# An antibody Fv modelled against a polymerase nucleotidyl transferase domain

Target, a polymerase nucleotidyl transferase domain-containing protein from Pseudomonadota: MKPSLLLQSRKKEILAVFGKYPLICNPRVFGSVSRGDDTENSDIDLLVDAKTGTTLLDLGGLQEELQKLLGIKVDLLTPDDISAHFRDKVLTEAVAL

Starting antibody Fv: VH: QVQLVQSGGGVVQPGRSLKLSCLASGYTGDNLILNWVKQRPGRGLEWIGRIDMDDGDTHYNQDFKDRFTISRDKSKNTLYLQMNSLRPEDTAVYYCARESYTPIADWGQGTLVTVSS VL: DIQMTQSPSTLSASVGDRVTITCKASENVRHLLSWYQQKPGKAPKLLIYGFYRLQTGVPSRFSGSGSGTDFTLTISSLQPDDFATYYCGQTYSDPVTFGQGTKVEVK

The two are predicted to dock like this:
């Protein structure tokens, strides 16, 4: 199943997982899913904002839980994780969940 | 799985030119960004620049900008490094490497260039 | 340009040792610090990205930590396969820059 279809079909469950992490907010999709050109082999690229107090355990835990839920590799990034070359492109193309 | 296969190296005299190639295969996404990285013998890594294989947009380390040109052939999925007015300090292994959203992740096998009289 | 300074330049260690390598950036690179392993005659191999994120297929004995300008690569129990040169690199700001390397060799 394409990641774009999986995200749409499981959106309620995904948002429930995010609810467990109140300091992590503003979930957005970028990459192939946001452009509508994902394939069955595509990863899910998510962009979030991490409020003050967010730990690496929070970000890692959220990423792992989403990967378990969806059965697909999930890269969970903040703006600070995006390289100089991609930063403007990712921020422009990202679409809210 | 991305594979980067390099070619075009060799021994050349100072002042000559050489063009290196890097063939990308197995890439299934878009936004293929390829980089050139230099490593002199026994030395560290030095970034030359990058190109977006889709639109050809290039960015250079200023140290290389005058003599080195990065280009690509989109139809052949091939990256090039044109090296002009070669000097002995250009003797190095040259890597092509794929940039992901975070770091430079996938590397070619390297191409040795030797600039010697 | 952001300068990346690694310590130590050379480290002698035995199998089973805990190995720690540090990398200091001249400016804040946010999370955009990566660690690479390179063996003689081979291309660099990505170990850690986002300063703490383990690349797929990399053994869990490798870990990364740090913040902003000061970063650490740790090998919790050195294995024979881990004798190599290690580089840090930043992709926060162009030009991309790398540390000068740390050679981990047999004691």
């Amino acid at each position: 199943m394409k990641p774009s279809l999986l995200l749409q079909s499981r959106k309620k469950e995904i948002l429930a997982v995010f609810g467990k992490y109140p300091l992590i907010c503003n979930p957005r999709v970028f990459g192939s899913v946001s452009r509508g050109d994902d394939t069955e082999n595509s990863d899910i690229d998510l962009l979030v904002d991490a409020k003050t107090g967010t730990t690496l355990l929070d970000l890692g835990g959220l990423q792992e839980e989403l990967q378990k839920l969806l059965g697909i590799k999930v890269d969970l990034l903040t703006p600070d994780d995006i390289s100089a070359h991609f930063r403007d492109k990712v921020l422009t193309e990202a679409v809210a969940l | 799985q991305v594979q980067l296969v390099q070619s075009g190296g060799g021994v050349v005299q100072p002042g000559r030119s050489l063009k290196l190639s890097c063939l990308a295969s197995g890439y299934t996404g878009d936004n293929l960004i390829l980089n050139w990285v230099k490593q002199r013998p026994g030395r560290g890594l030095e970034w030359i620049g990058r190109i977006d294989m889709d639109d050809g947009d290039t960015h250079y380390n200023q140290d290389f900008k005058d003599r080195f040109t990065i280009s690509r052939d989109k139809s052949k999925n091939t990256l090039y490094l044109q090296m002009n007015s070669l000097r002995p300090e250009d003797t190095a292994v040259y890597y092509c490497a794929r940039e992901s959203y975070t770091p430079i992740a996938d590397w070619g096998q390297g191409t040795l260039v030797t600039v010697s009289s | 340009d952001i300068q990346m300074t690694q310590s130590p330049s050379t480290l002698s260690a035995s199998v089973g040792d805990r190995v720690t390598i540090t990398c200091k950036a001249s400016e804040n690179v946010r999370h955009l610090l990566s660690w690479y392993q390179q063996k003689p005659g081979k291309a660099p191999k990505l170990l850690i990205y986002g300063f703490y994120r383990l690349q797929t297929g990399v053994p869990s004995r490798f870990s990364g930590s740090g913040s902003g300008t000061d970063f650490t690569l740790t090998i919790s129990s050195l294995q024979p396969d881990d004798f190599a040169t290690y580089y840090c690199g930043q992709t926060y700001s162009d030009p991309v820059t790398f540390g000068q390397g740390t050679k981990v060799e047999v004691k």

The site centres on target residues Asp80 to Arg87, flanked by Arg35 and Lys89 near the heavy chain and Leu56 and Gln63 near the light chain. Binder residues are marked heavy-chain or light-chain and numbered sequentially along each chain; unmarked residues belong to the target. All structures and binding changes are computed, not measured. Each round modifies the incumbent, the best design up to that point.

## Heavy-chain loops and the light-chain edge

Round 1 combines heavy-chain Asp30→Ser and Tyr101→Leu. The aspartate forms a salt bridge with Arg35, though it also lies near the like-charged Asp37. The tyrosine rests against Phe30, Phe86 and Val90 and hydrogen-bonds through its backbone to Ser83. The variant is predicted to bind less readily and is dropped. It cannot be placed reliably on the target, plausibly because a charge pair and a broad aromatic surface disappear together.

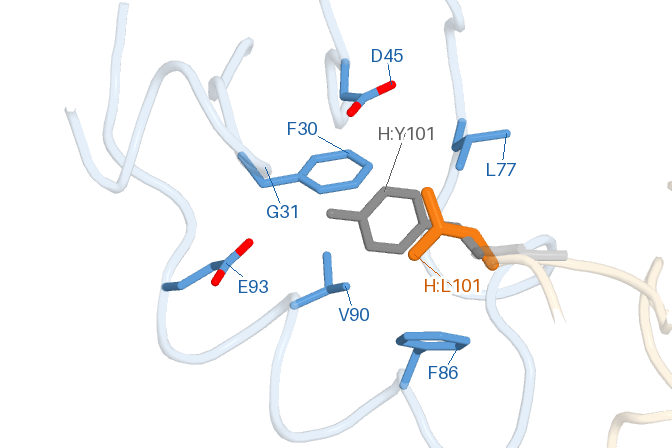
Heavy-chain Tyr101→Leu near Phe30, Phe86 and Val90, with the old side chain gray, the new one orange and target residues blue. Throughout, dashed lines are the polar contacts of just the one model drawn; some don't hold up in repeat predictions, and the text doesn't count them.

Round 2 pairs heavy-chain Ser100→Lys with light-chain Tyr52→His. The serine only grazes Ser83 and Phe86, while the tyrosine lies against Leu56. The substitutions yield a predicted binder equivalent to the incumbent, which stays. Histidine preserves the Leu56 contact, suggesting that another ring can serve. The lysine approaches Lys73 and heavy-chain Asp30 approaches Asp45, two like-charge pairings with no evident net cost.

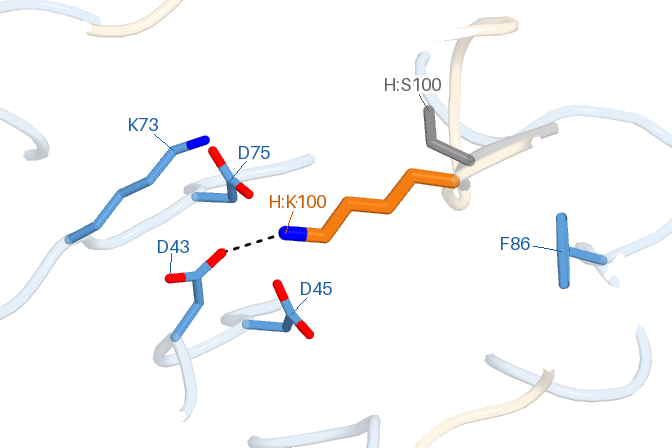
Heavy-chain Ser100→Lys with Asp45, Lys73 and Asp75.

Round 3 introduces heavy-chain Ile33→Asn and light-chain Tyr52→Pro. The isoleucine contacts His85 and Phe86, and the tyrosine covers Leu56. Predicted affinity goes down, and the pair is discarded. The modelled placement is uncertain. Asparagine may be too polar for the two target rings, and proline may distort its loop.

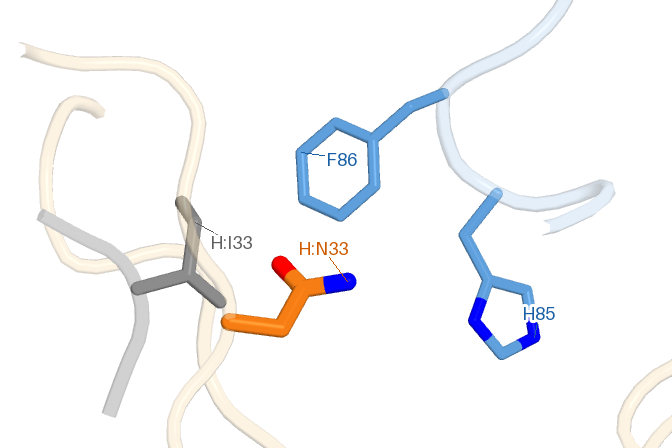
Heavy-chain Ile33→Asn beside His85 and Phe86.

Round 4 tests heavy-chain Tyr101→Val, at the Phe30, Phe86 and Val90 cluster, with light-chain Arg30→Tyr, where arginine leans on Asp80. The computed result is a loss relative to the incumbent, which is retained. No dependable binding geometry emerges. Valine is probably too short to span the cluster, although removing a positive charge beside Asp80 could also matter.

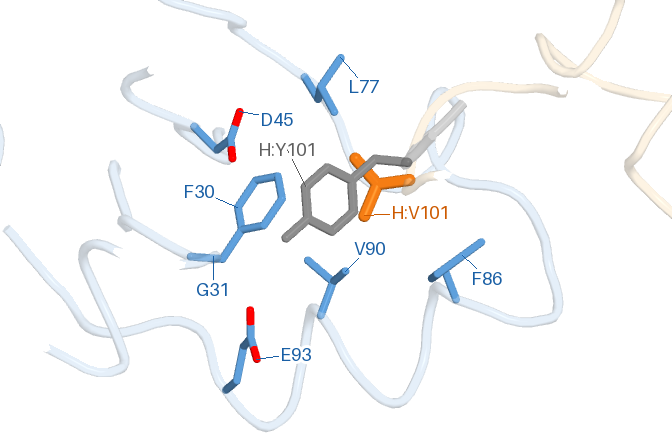
Heavy-chain Tyr101→Val with Phe30, Phe86 and Val90.

Round 5 makes light-chain Phe51→Tyr and Thr56→Ser. The phenylalanine sits against Leu56, and the threonine just reaches Lys73. The predicted effect on binding is neutral, so neither is adopted. Tyrosine maintains the Leu56 contact, while serine has no persistent partner. Keeping the ring and shedding a marginal contact apparently changes little.

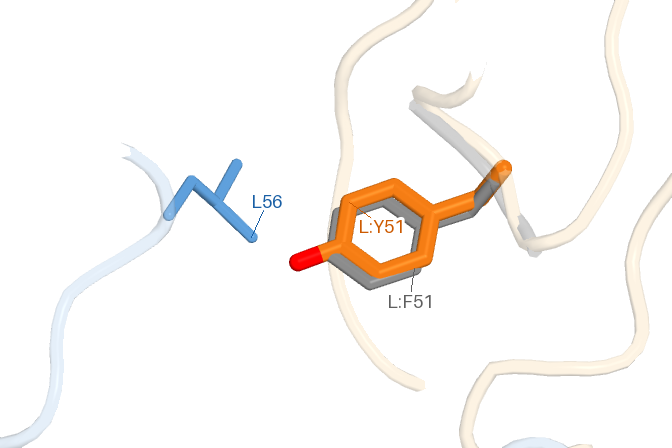
Light-chain Phe51→Tyr next to Leu56.

## The surface from Leu77 to Arg87

Round 6 couples heavy-chain Glu99→Asp with light-chain Tyr92→Lys. The glutamate hydrogen-bonds to Ser83 and touches Phe86; the tyrosine lies along Arg87 and shares a backbone hydrogen bond with it. The variant's modelled grip is looser, and it is set aside. Its position on the target is unresolved. Lysine could repel Arg87, but its effect cannot be separated from that of the shorter acid.

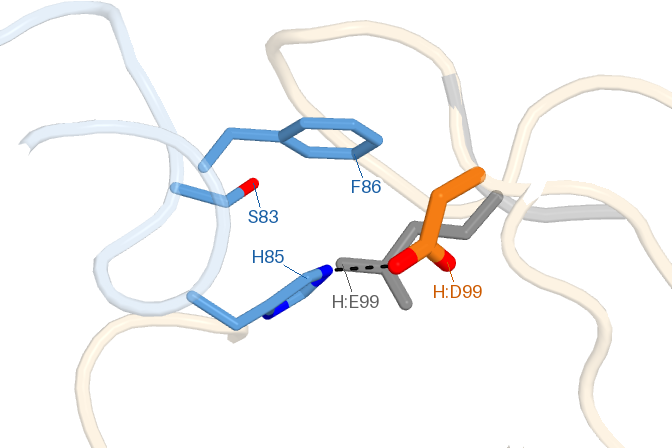
Heavy-chain Glu99→Asp with Ser83, His85 and Phe86.

Round 7 applies heavy-chain Glu99→Leu and light-chain Arg30→Gly, at residues that contact Ser83 and Phe86, and Asp80, respectively. This binder is expected to engage the target less readily and is not kept. Leucine touches His85 and Phe86 but offers no side-chain hydrogen bond, and glycine leaves Asp80. Heavy-chain Thr102 also trades its Leu77 contact for a hydrogen bond to the Asp81 backbone. The added nonpolar surface seems insufficient to offset these losses.

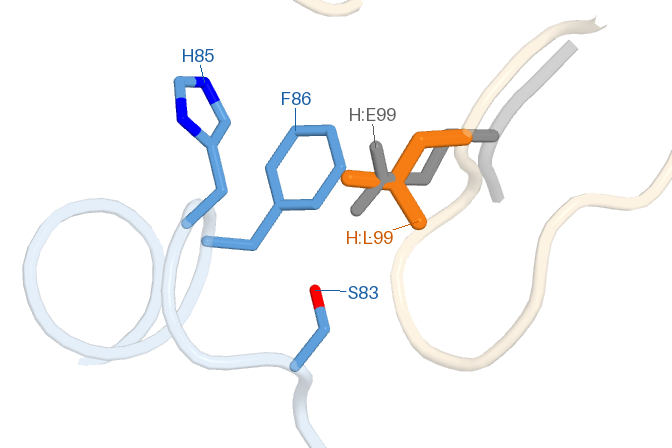
Heavy-chain Glu99→Leu with Ser83, His85 and Phe86.

Round 8 changes two neighbours, heavy-chain Ser100→Val and Thr102→Asp. The serine skims Ser83 and Phe86, and the threonine rests on Leu77. The pair yields a looser predicted binder, leaving the incumbent in place. The complex is too uncertain to assign contacts. A carboxylate may be poorly suited to a spot beside Leu77 and the acidic Asp81.

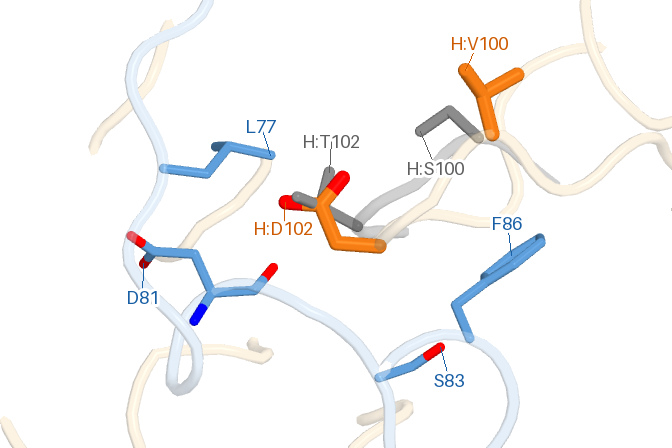
Heavy-chain Thr102→Asp and Ser100→Val among Leu77, Asp81, Ser83 and Phe86.

Round 9 joins heavy-chain Arg50→Tyr to light-chain His31→Arg. The outgoing arginine contacts His85. The histidine touches both Asp80 and Asp81, with a backbone hydrogen bond to the first and a further hydrogen bond to the second. Predicted affinity goes up, and this design becomes the incumbent.

The new arginine gives up Asp80 but forms a salt bridge with Asp81 and a hydrogen bond to Thr78. Tyrosine holds the His85 contact, and heavy-chain Trp47 and Glu99 now reach that ring too, the latter with a hydrogen bond. Better charge pairing and closer enclosure of His85 are both plausible contributors.

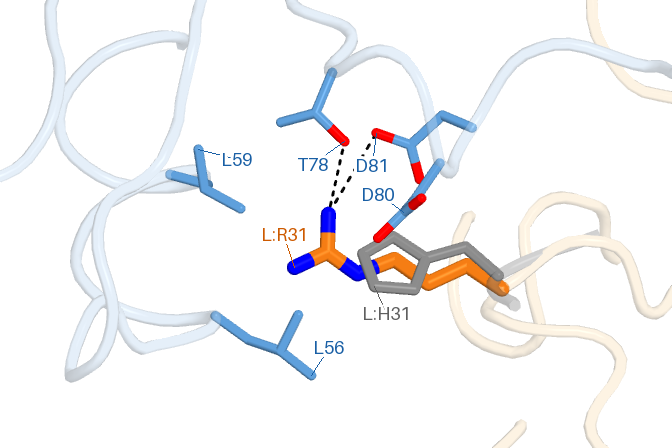
Light-chain His31→Arg with Thr78, Asp80 and Asp81.

## Around Phe86 and Lys89

Round 10 combines heavy-chain Ile33→Phe, facing His85 and Phe86, with heavy-chain Tyr101→Met, facing Phe30, Phe86 and Val90. Computed binding shows a loss against the incumbent, and both are rejected. Phenylalanine extends to Lys89, but methionine loses Val90 and the backbone bond to Ser83. His85 exchanges heavy-chain Trp47 for light-chain Asp94 as a neighbour. Reduced coverage of the hydrophobic cluster may outweigh anything the new ring adds.

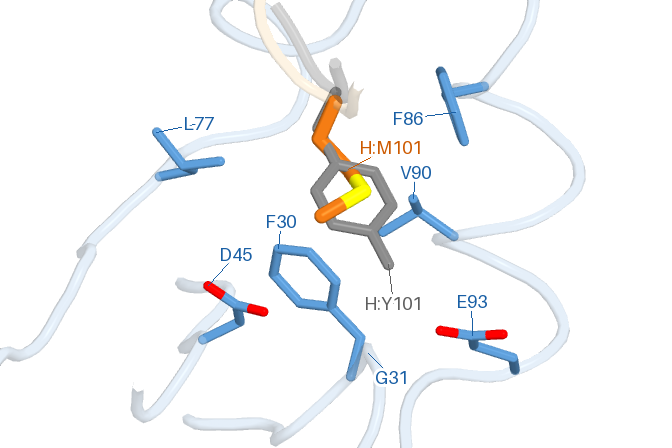
Heavy-chain Tyr101→Met with Phe30, Phe86 and Val90.

Round 11 tests heavy-chain Ser100→Tyr and Tyr101→Val, adding a ring where serine brushes Ser83 and Phe86 and removing the one in the cluster. The predicted effect is negative, and the incumbent stands. The new tyrosine hydrogen-bonds to Asp45. Valine retains backbone bonding to Ser83 and touches Phe30 and Ile82, but misses Phe86 and Val90. Backbone bonding alone therefore seems unable to replace the ring's reach.

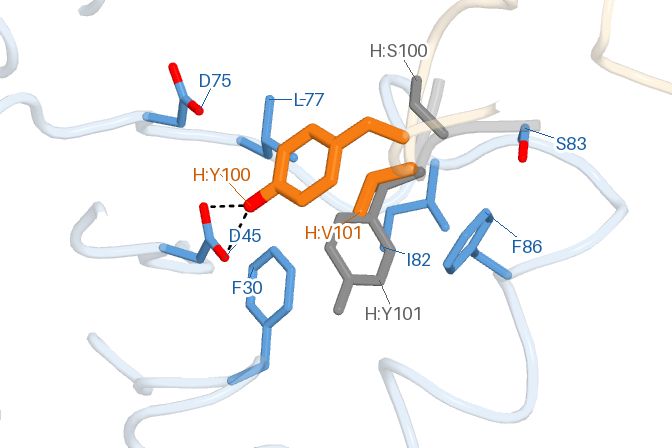
Heavy-chain Tyr101→Val and Ser100→Tyr with Phe30, Asp45, Ile82, Ser83 and Phe86.

Round 12 makes heavy-chain Asp52→Glu and Thr102→Leu. In the incumbent, the aspartate forms a salt bridge with Lys89 and the threonine contacts Leu77. The modelled grip is much looser, and the variant is abandoned. Neither replacement finds a stable partner. Heavy-chain Ile33 and Trp47 also lose His85, and heavy-chain Tyr101 loses its backbone bond to Ser83. The larger side chains may disturb the fit well beyond their own positions.

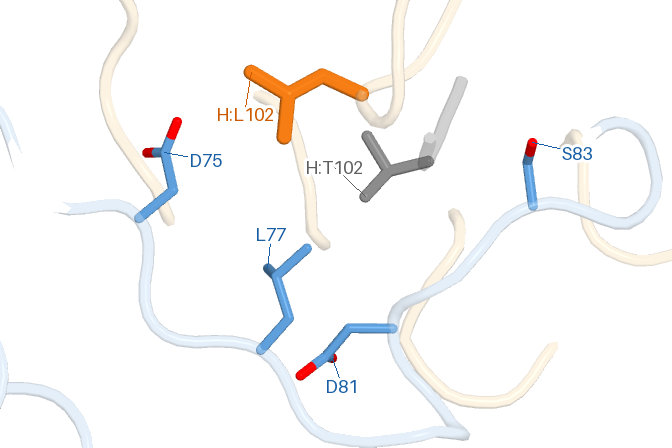
Heavy-chain Thr102→Leu near Leu77, Asp81 and Ser83.

Round 13 pairs heavy-chain Asn31→Ser with Glu99→Asp. The asparagine currently hydrogen-bonds to Glu93; the glutamate hydrogen-bonds to Ser83 and His85 and lies against His85 and Phe86. The binder is now predicted to bind more readily, and both substitutions are carried forward. Serine settles against Phe86 and Lys89, while aspartate keeps its predecessor's contacts except Ser83. Shorter side chains may allow a closer fit. The same aspartate appeared in round 6, so that loss may reflect its partner substitution or the earlier background.

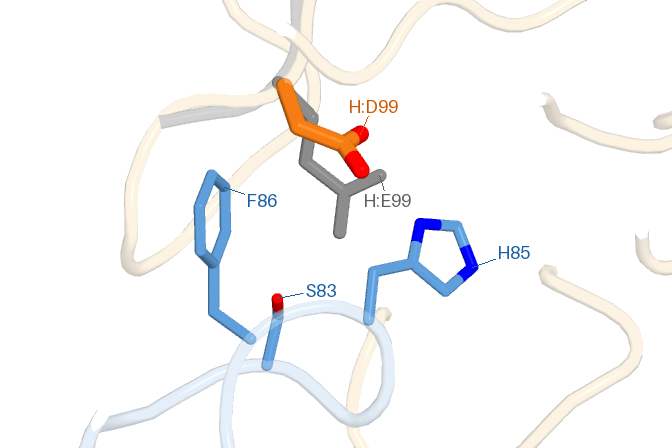
Heavy-chain Glu99→Asp with Ser83, His85 and Phe86.

Round 14 introduces heavy-chain Asp30→Ser, at the salt bridge to Arg35, and heavy-chain Asp99→Gln, at the contact with His85 and Phe86. Together they yield a far looser predicted binder, which is not retained. Serine makes only glancing contact with Arg35, whereas glutamine preserves the existing contacts and adds a hydrogen bond to Ser83. The broken salt bridge is the more visible explanation, although both substitutions remove a negative charge.

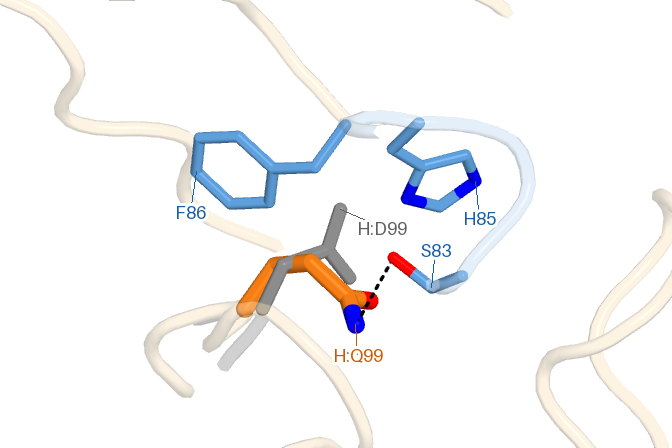
Heavy-chain Asp99→Gln with Ser83, His85 and Phe86.

Round 15 applies heavy-chain Ile33→Tyr and Pro103→Ser. The isoleucine touches His85 and Phe86, and the proline has no lasting target contact. Predicted affinity rises, making this the incumbent. Tyrosine engages the same two residues, serine remains out of contact, and the salt bridge from heavy-chain Asp52 to Lys89 disappears. These contacts do not explain the gain; better ring packing or a relaxed loop is possible.

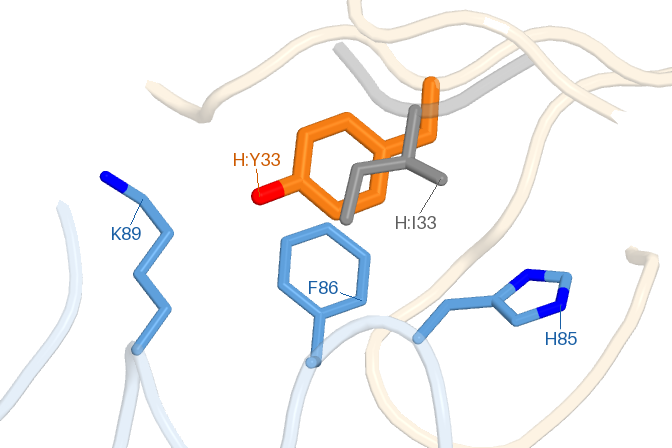
Heavy-chain Ile33→Tyr with His85, Phe86 and Lys89.

## What the predictions favor

The round 15 design is the best overall, with a confidently modelled interface and far better predicted binding than the start. It carries heavy-chain Asn31→Ser, Ile33→Tyr, Arg50→Tyr, Glu99→Asp and Pro103→Ser, plus light-chain His31→Arg.

Final sequence: VH: QVQLVQSGGGVVQPGRSLKLSCLASGYTGDSLYLNWVKQRPGRGLEWIGYIDMDDGDTHYNQDFKDRFTISRDKSKNTLYLQMNSLRPEDTAVYYCARDSYTSIADWGQGTLVTVSS VL: DIQMTQSPSTLSASVGDRVTITCKASENVRRLLSWYQQKPGKAPKLLIYGFYRLQTGVPSRFSGSGSGTDFTLTISSLQPDDFATYYCGQTYSDPVTFGQGTKVEVK

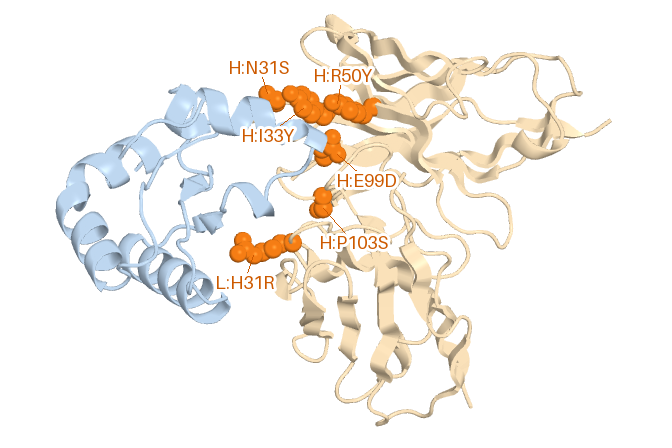
The final complex, with the target pale blue, the binder pale orange and side chains that differ from the start as orange spheres.

The predictions favor aromatic side chains around His85 and Phe86: heavy-chain Tyr33, Trp47 and Tyr50, with heavy-chain Tyr101 spanning Phe30, Phe86 and Val90. Small polar residues complete this core, heavy-chain Asp99 bonding to His85, heavy-chain Ser31 to Lys89, and heavy-chain Thr102 resting on Leu77. Complementary charges flank it, with heavy-chain Asp30 at Arg35 and light-chain Arg31 and Arg53 at Asp81. Light-chain rings at positions 51 and 52 cover Leu56 and appear to tolerate conservative exchange, while light-chain Tyr92 lines Arg87.

Changes to avoid are non-aromatic replacements at heavy-chain 101, loss of the acid at heavy-chain 30, a bulky or acidic residue at heavy-chain 102, and removal of light-chain Arg30 from Asp80. Because every substitution is tested with a partner, these preferences remain inferences from paired changes.